# Loop substitutions in a nanobody against a putative phage repressor

The site considered here, on a putative phage repressor from Acidimicrobium ferrooxidans, posed a problem of mixed chemistry. Tryptophan rings and aliphatic side chains lay among charged residues, across strands and their neighbouring loops. A binder had to cover the nonpolar surface while accommodating both the charges and the exposed backbone groups. All structures and binding effects described here were inferred by computation, not observed in experiments.

Target sequence: MGLVMLAVLVVGWMLRPRRVVVDGLSMRPALEPGDRLVVGPGRARVGRIVVVDLGGGRPLAVKRVAARVRGAVWVVGDDLAHSTDSRSLGWIARGRIHGVVWWRYGPSDRRGRVAPAPSSDSTAGLPTIPSTIT

Starting nanobody (VHH, 122 residues): QVQLVESGGGSAQPGGSLRLSCAVSGSIDNILEIGWFRQAPGKQRELVARIVKVIGTTNYADSVKGRFTISRDNGWNTVYLQSNSLKPEDSAVYYCNVVRPSEVLGKPIDYWGQGTQVTVSS

This is the structural model for those sequences.
């Protein structure tokens, strides 16, 4: 996937924020394909969304940090049934994080901060494919 | 280490309700998932409901969808399973489960409580 899917303006260097376009389903419903994000430096705290190199020749991915230790993060996609992430790949070295999502600047009806909806009793837990942790 | 203590099990009539509780002690940092499994005699342990902590998403087995509700307190010190419209096939030992990442080989680690019996008479 590489740089083709990123609208990257290489003006100045590593500390400048970048614009990326979501191309995938693994972060639904928090992110939808076509969402336009500002990605920049920052701490990959639990709950933050990061752009990450999962290795193995995979394109850069957008995932949520679920846990962290010194030097590594455990990342998951919000759409658990449709995400390849740490549940199968294990810990991801911190050096593979390419940036932290700061906010979504488009489409206009989706502009704003990107936060997961907290689990609430009002949704009654929509069915997903049950999985075991392996 | 995480320790899990279930309570709230017992007997119910068909159509009745029980509320199971799981007291979670120890470090709740890096907990990935908390949930409930059950095991009936002669069957494999099966998922009933889970919460993925970081995103709050809940998942339910098809057999309990619409009847059971998983919830938790604000501090993740107690996780609940509200079990409504109980059926005899819901009879099983119910186990609280916590999943943490492993530091070795990347496999997650499961922690289990001792289990609490739920019996729904026919």
């Amino acid at each position: 996937m590489g740089l083709v899917m990123l609208a990257v303006l290489v003006v100045g260097w590593m500390l400048r924020p970048r614009r990326v376009v979501v191309d995938g389903l693994s972060m639904r419903p928090a992110l939808e394909p076509g969402d336009r994000l500002v990605v920049g430096p920052g701490r990959a705290r639990v709950g933050r969304i990061v752009v990450v190199d999962l290795g193995g020749g995979r394109p850069l991915a957008v995932k949520r940090v679920a846990a962290r230790v010194r030097g590594a993060v455990w990342v998951v996609g919000d759409d658990l049934a449709h995400s390849t992430d740490s549940r199968s790949l294990g810990w991801i070295a911190r050096g593979r994080i390419h940036g932290v999502v700061w906010w979504r600047y488009g489409p206009s009806d989706r502009r704003g901060r990107v936060a997961p909806a907290p689990s609430s009793d009002s949704t009654a837990g929509l069915p997903t494919i049950p999985s075991t942790i392996t | 280490q995480v320790q899990l203590v279930e309570s709230g099990g017992g007997s119910a009539q068909p159509g009745g309700s029980l509320r199971l509780s799981c007291a979670v002690s120890g470090s709740i940092d890096n907990i990935l998932e908390i949930g409930w499994f059950r095991q009936a005699p002669g069957k494999q342990r099966e998922l009933v409901a889970r919460i993925v902590k970081v995103i709050g998403t809940t998942n339910y087995a098809d057999s309990v969808k619409g009847r059971f509700t998983i919830s938790r307190d604000n501090g993740w010190n107690t996780v609940y399973l509200q079990s409504n419209s109980l059926k005899p096939e819901d009879s099983a030992v119910y186990y609280c489960n916590v999943v943490r990442p492993s530091e070795v080989l990347g496999k997650p680690i499961d922690y289990w409580g001792q289990g609490t019996q739920v019996t729904v008479s026919s």

In the starting model, all of the binder's complementarity-determining regions (CDRs) met the target. In CDR1, N30 lay against target A67 and hydrogen-bonded to the backbone of target R68, while L32 covered target A66 and W74. In CDR2, V52 met target L80, V54 met target R64 and A66, and I55 met target R64 and D78. In CDR3, P101 rested on target W74 and W91, S102 made a backbone hydrogen bond to target W91, and P108 leaned on target W74.

Each mutant was made from, and compared with, the baseline, meaning the best design up to that point.

## V52T+I55T+K107R

Owing to V52T+I55T+K107R, the complex was predicted to weaken greatly, and the mutant was dropped. Binder V52 had contacted target L80 and I55 had contacted target R64 and D78, whereas K107 had no steady partner. The mutant could not be placed reliably on the target. Hydroxyl groups at formerly nonpolar contacts may have been costly, although the substitutions were not separated.

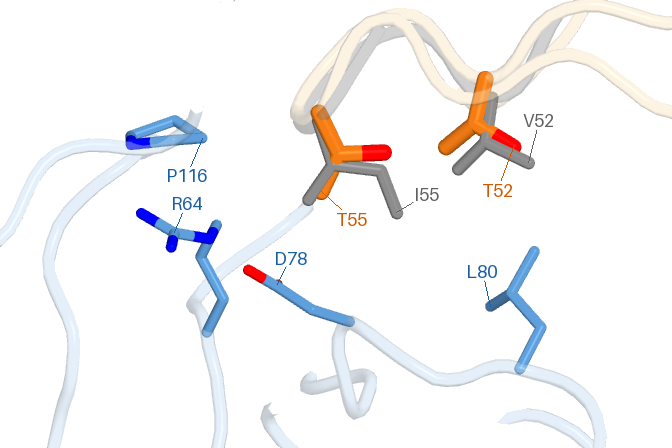
I55T and V52T overlaid on the earlier pose, with old side chains in gray, new ones in orange, and target R64, D78, L80 and P116 in blue. Dashes in these pictures mark polar contacts in a single prediction; only those that persist from model to model count as bonds in the text.

## N30H+L32D+G106D

With N30H+L32D+G106D, affinity for the target was expected to fall sharply, so the baseline stood. No dependable binding geometry emerged. Binder L32D put a carboxylate where leucine had covered target A66 and W74, and G106D put another where glycine had grazed target W74, S86 and G90. Desolvating these charges was one possible penalty, and disturbing the hydrogen bond from binder N30 to target R68 was another.

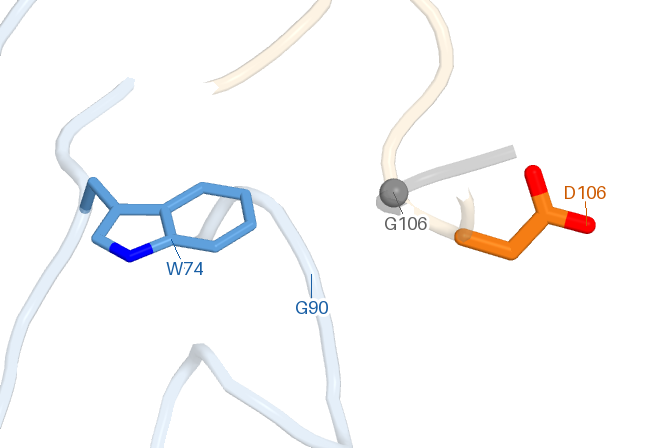
G106D overlaid on the earlier pose, beside target W74 and G90.

## I55L+N59S+P108G

The predicted outcome of I55L+N59S+P108G was a loss of binding, and the substitutions were not kept. Binder N59 had made no lasting contact, and the mutant's position was uncertain. Leucine moved the branch point of the side chain facing target R64 and D78, while glycine removed the ring that had lain on target W74. Either a poorer fit or a looser CDR3 could have contributed.

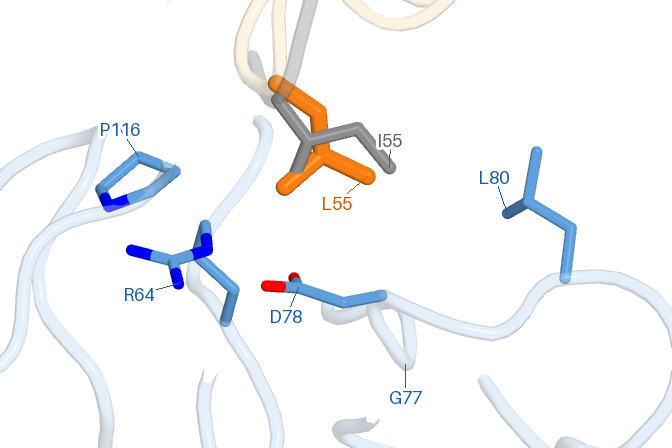
I55L superimposed on the earlier pose, among target R64, G77, D78, L80 and P116.

## E33Y+K107H+D110E

The next mutant carried E33Y+K107H+D110E. Relative to the baseline, its computed affinity was lowered, and it was set aside. None of the replaced residues had touched the target consistently, and the mutant had no reliable placement, so the contacts did not explain the loss.

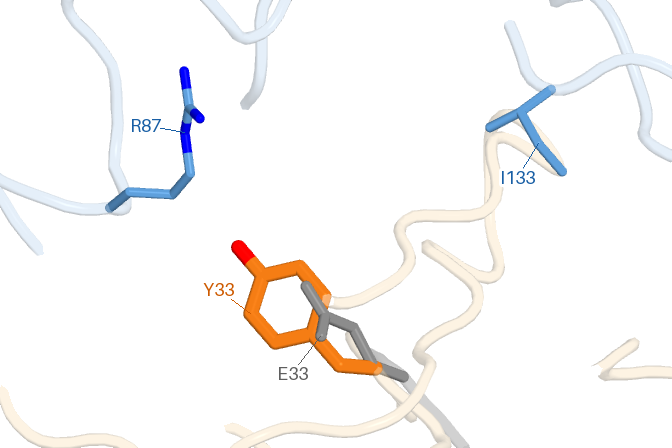
E33Y shown with target R87 and I133.

## P101D+S102I+G106R

P101D+S102I+G106R made the nanobody bind far worse in the prediction and was rejected. Binder P101 had rested on target W74 and W91, next to the backbone hydrogen bond from S102, and no credible arrangement replaced these contacts. Aspartate brought charge to an aromatic patch, and the bulkier residues at 102 and 106 may also have distorted the loop.

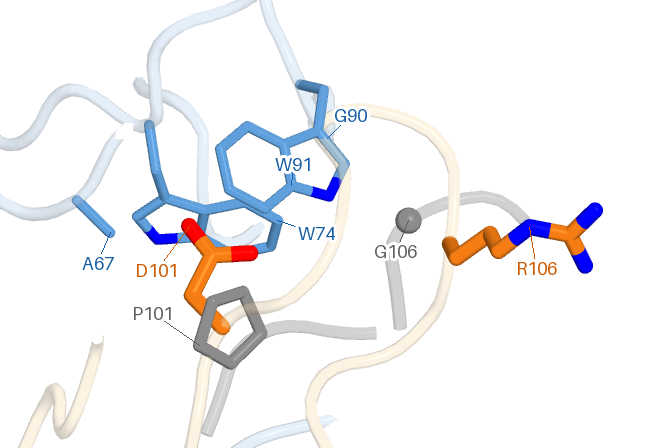
P101D and G106R laid onto the earlier pose, with target A67, W74, G90 and W91.

## I55Q

Owing to I55Q alone, the modelled complex weakened greatly, and isoleucine was retained. Its contacts with target R64 and D78 gave way to an unresolved interface. Although a polar amide might seem suited to charged neighbours, arginine and aspartate also present methylene groups for packing. The result suggested that this spot favored the particular shape and nonpolar surface of isoleucine, in keeping with the earlier mutants containing threonine or leucine.

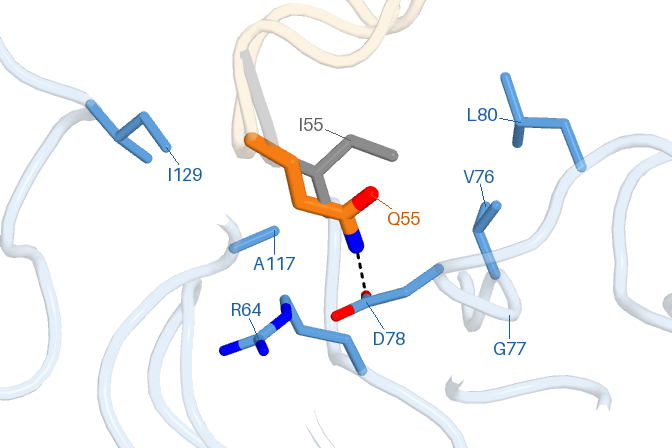
I55Q with target residues including R64, V76, D78 and L80.

## P101F

With P101F, affinity was expected to decrease steeply, and the baseline was unchanged. Phenylalanine could in principle have stacked against target W74 or W91, where proline had sat, but no well-defined complex was obtained. Hydrophobicity was apparently not enough. Proline's compact ring, its restraint on the backbone, or both probably mattered here.

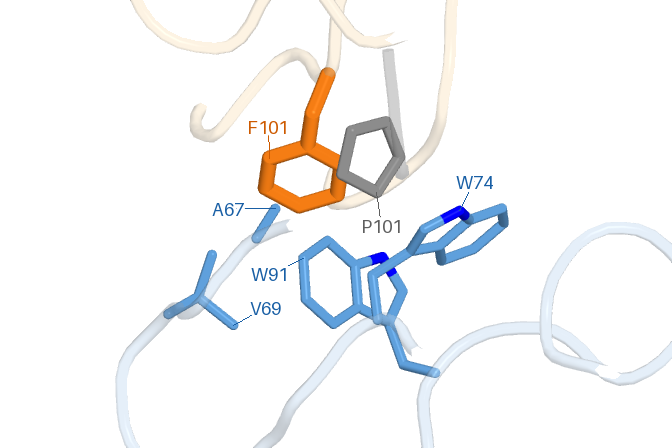
P101F beside target A67, V69, W74 and W91.

## E33N+I34L+R100I

The computed outcome of E33N+I34L+R100I was a large loss of binding, and the mutant was discarded. The original residues had no steady target partners and the new ones could not be located with confidence, which left no direct explanation. Because the positions adjoined binder L32 and P101, an indirect effect on loop shape was possible.

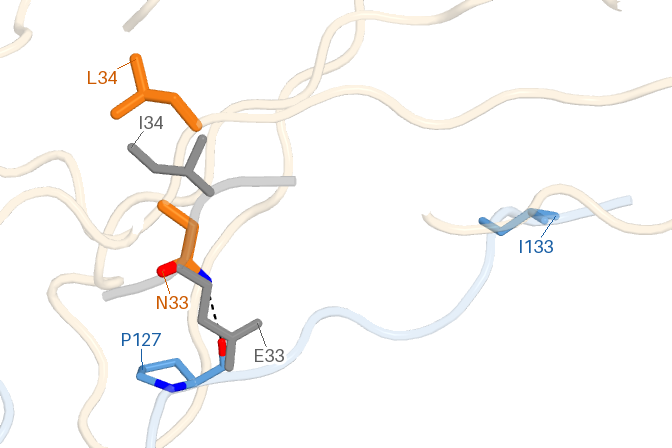
E33N and I34L shown with target P127 and I133.

## L32T+T57I+S102K

Another mutant combined L32T+T57I+S102K. Its predicted affinity lay far below that of the baseline, and it was not carried forward. Binder T57 had lacked a stable contact, and the mutant's binding mode was unresolved. Threonine at 32 offered less nonpolar reach toward target A66 and W74, while lysine at 102 added bulk and charge beside the hydrogen bond to target W91. Either might have been harmful.

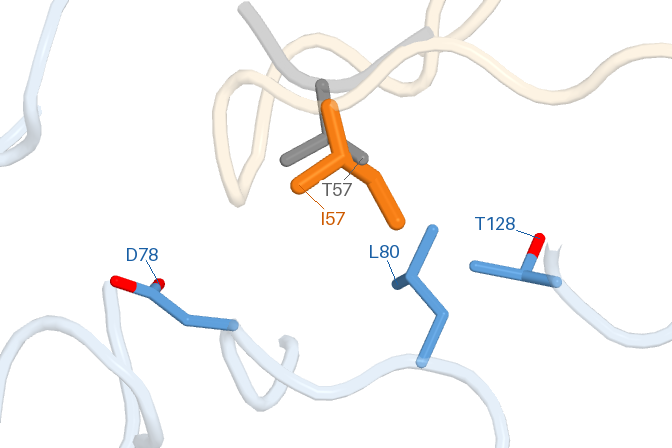
T57I overlaid on the earlier pose, with target D78, L80 and T128.

## I55V+T57Y+P101L

I55V+T57Y+P101L was predicted to make the nanobody bind much worse, so the baseline remained. Valine shortened the side chain against target R64 and D78, tyrosine enlarged a residue without a steady partner, and leucine replaced the proline on target W74 and W91. No trustworthy pose resulted. The loss fitted a need for exact shape at binder positions 55 and 101, without isolating either.

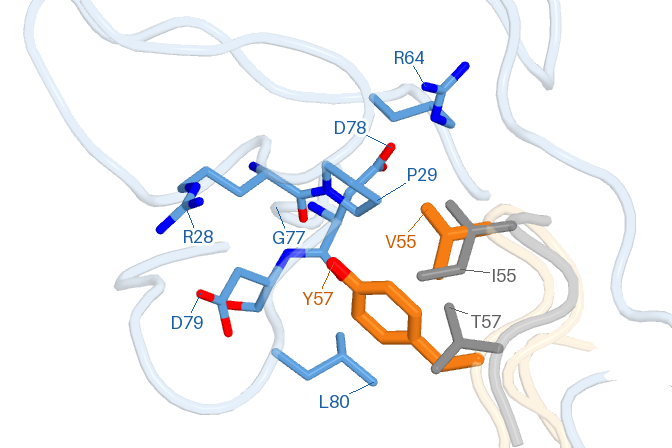
I55V and T57Y superimposed on the earlier pose, with target residues including R28, R64, D78 and L80.

## E33Y+T58N+P101M

Owing to E33Y+T58N+P101M, the complex was computed to weaken severely, and the mutant was dropped. Binder E33 had no regular contact and T58 had only brushed target S119, whereas P101 had sat on target W74 and W91. The new interface could not be defined. Exchanging rigid proline for flexible methionine was a likely contributor, though E33Y had also appeared in an earlier unfavorable combination.

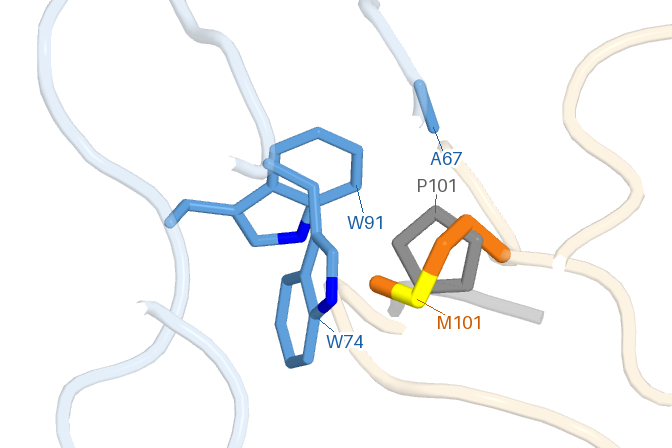
P101M beside target A67, W74 and W91.

## G56L+V99A

With G56L+V99A, affinity was expected to stay about the same, and the substitutions were not adopted. The binder shifted, and the faint contact between its G56 and target S119 had no steady counterpart with leucine. Binder position 99 made no consistent contact before or after. Both positions seemed peripheral enough to tolerate these changes in size.

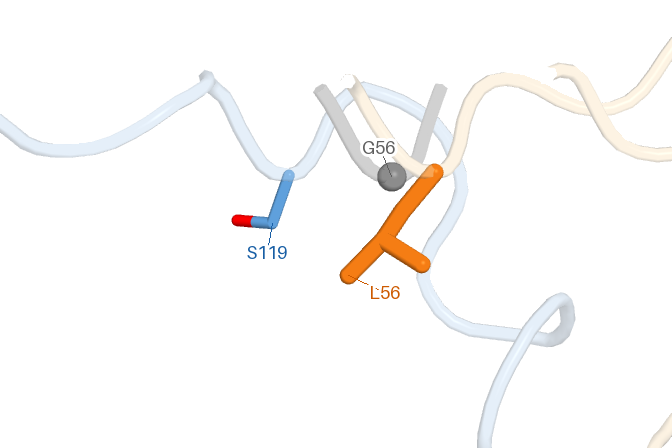
G56L shown with target S119.

## V52I+T57S+K107R

The predicted outcome of V52I+T57S+K107R was a gain in binding, and this mutant became the baseline. Binder I52 kept valine's contact with target L80, S57 remained without a steady partner, and R107 now grazed target W74. The pose shifted, and binder framework residue R72 gained a backbone-to-backbone hydrogen bond with target T123.

Isoleucine's extra carbon may have improved the nonpolar fit against target L80, but no single substitution could be credited. K107R had also been present in the first mutant, whose predicted binding was far weaker, so it did not ensure a gain.

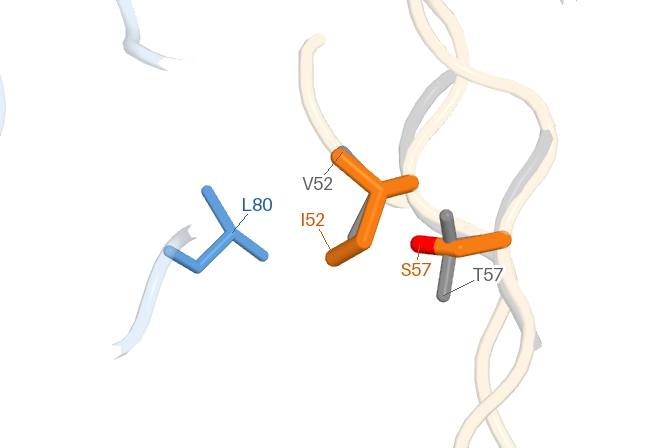
V52I and T57S with target L80, the old binder laid onto the new pose.

## G56A+P101E

G56A+P101E was then introduced. Relative to the new baseline, modelled affinity was greatly lowered, and the mutant was rejected. Binder G56 had no persistent contact, while P101 still lay on target W74 and W91, and the mutant lacked a convincing pose. Since position 56 had earlier tolerated leucine, the likelier cause was the flexible, charged glutamate replacing proline against the tryptophans.

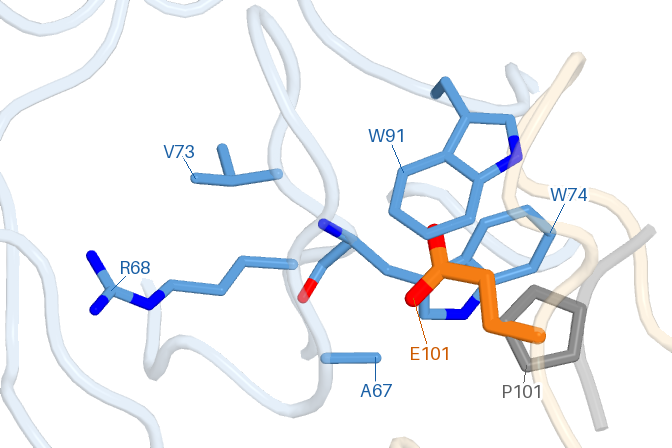
P101E overlaid on the earlier pose, with target A67, R68, V73, W74 and W91.

## P108T

P108T made the nanobody bind better in the prediction and joined the baseline. Threonine lay against target W74, as proline had. The binder shifted again and lost the hydrogen bond between its R72 and target T123, suggesting that this bond was dispensable.

The gain belonged to this substitution, but the contacts did not explain it. Threonine may have freed the backbone while preserving a side chain against the tryptophan, which glycine in the earlier P108G combination could not supply.

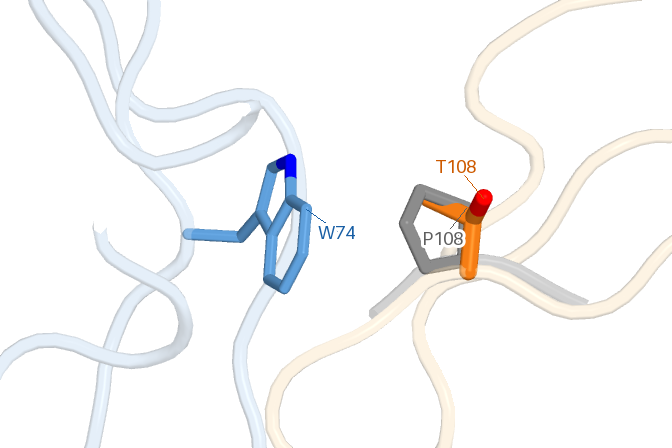
P108T beside target W74, with the old binder superimposed on the new pose.

## R50K+R107K

Owing to R50K+R107K, the predicted complex weakened, and both arginines were kept. Binder position 50 had no steady contact in either form, while the light touch at 107 moved from target W74 to W91. In the altered pose, binder P101 lost its packing against target W74, and binder S102 lost its backbone hydrogen bond to target W91. These losses probably accounted for the decline, indicating that substitutions which conserve charge could still unsettle contacts elsewhere.

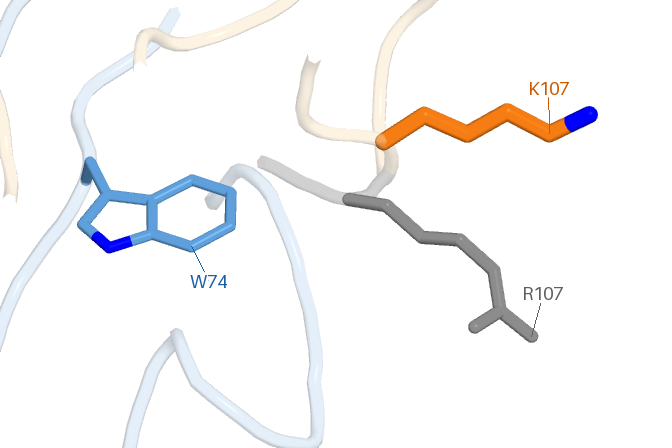
R107K shown with target W74.

## E103I+G106N

With E103I+G106N, affinity was expected to increase, and both substitutions were carried forward. In the baseline, binder E103 had lain on target V69, and G106 had only skimmed target W74 and G90. After a shift in pose, I103 contacted both target V69 and W91, and N106 hydrogen-bonded to the backbone of target W91.

Isoleucine plausibly suited the valine and tryptophan surface better than a carboxylate, while asparagine supplied a neutral partner for a backbone group. Their separate contributions were not resolved.

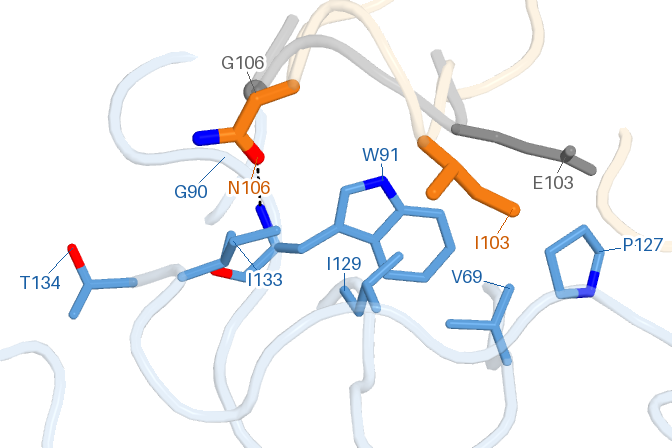
G106N and E103I with target residues including V69, G90 and W91, the old binder laid onto the new pose.

## The resulting design: V52I+T57S+E103I+G106N+K107R+P108T

The best design overall combined V52I+T57S+K107R, P108T and E103I+G106N. It was predicted to bind far better than the starting nanobody, and its interface was modelled with confidence.

Final sequence: QVQLVESGGGSAQPGGSLRLSCAVSGSIDNILEIGWFRQAPGKQRELVARIIKVIGSTNYADSVKGRFTISRDNGWNTVYLQSNSLKPEDSAVYYCNVVRPSIVLNRTIDYWGQGTQVTVSS

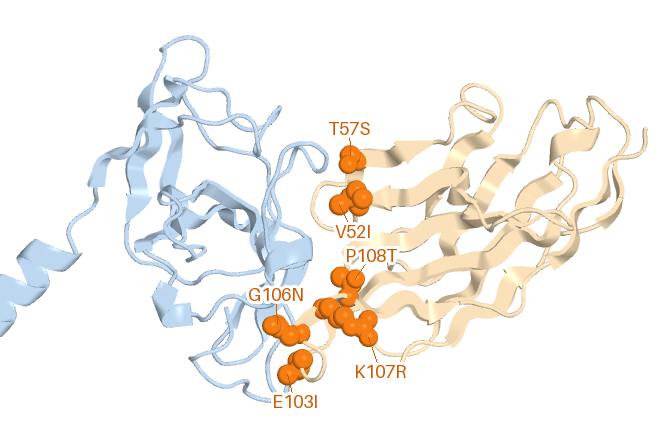
The whole final complex, with the target in pale blue, the binder in pale orange and the side chains that differ from the start as orange spheres.

## What the predictions favored at this site

The predictions favored closely fitted cover for target W74 and W91, provided by binder L32, a compact proline at 101, isoleucine at 103 and threonine at 108. In CDR2 they favored branched aliphatic residues, with I52 on target L80, V54 on target R64 and A66, and I55 on target D78, although V54 was never varied. Hydrogen bonds came from small, neutral polar residues: binder N30 to the backbone of target R68, and binder S102 and N106 to target W91.

The clearest changes to avoid were replacements of binder P101 or I55. Every mutant altering either lost predicted affinity, and P101F and I55Q each did so alone. Evidence from combined substitutions also argued against polar residues at binder positions 32 and 52, bulky residues at 102, charge at 106, and exchanging the arginines at 50 and 107 together for lysine. Overall, the models preferred nonpolar side chains of the appropriate shape, bordered by neutral groups able to reach the target's backbone.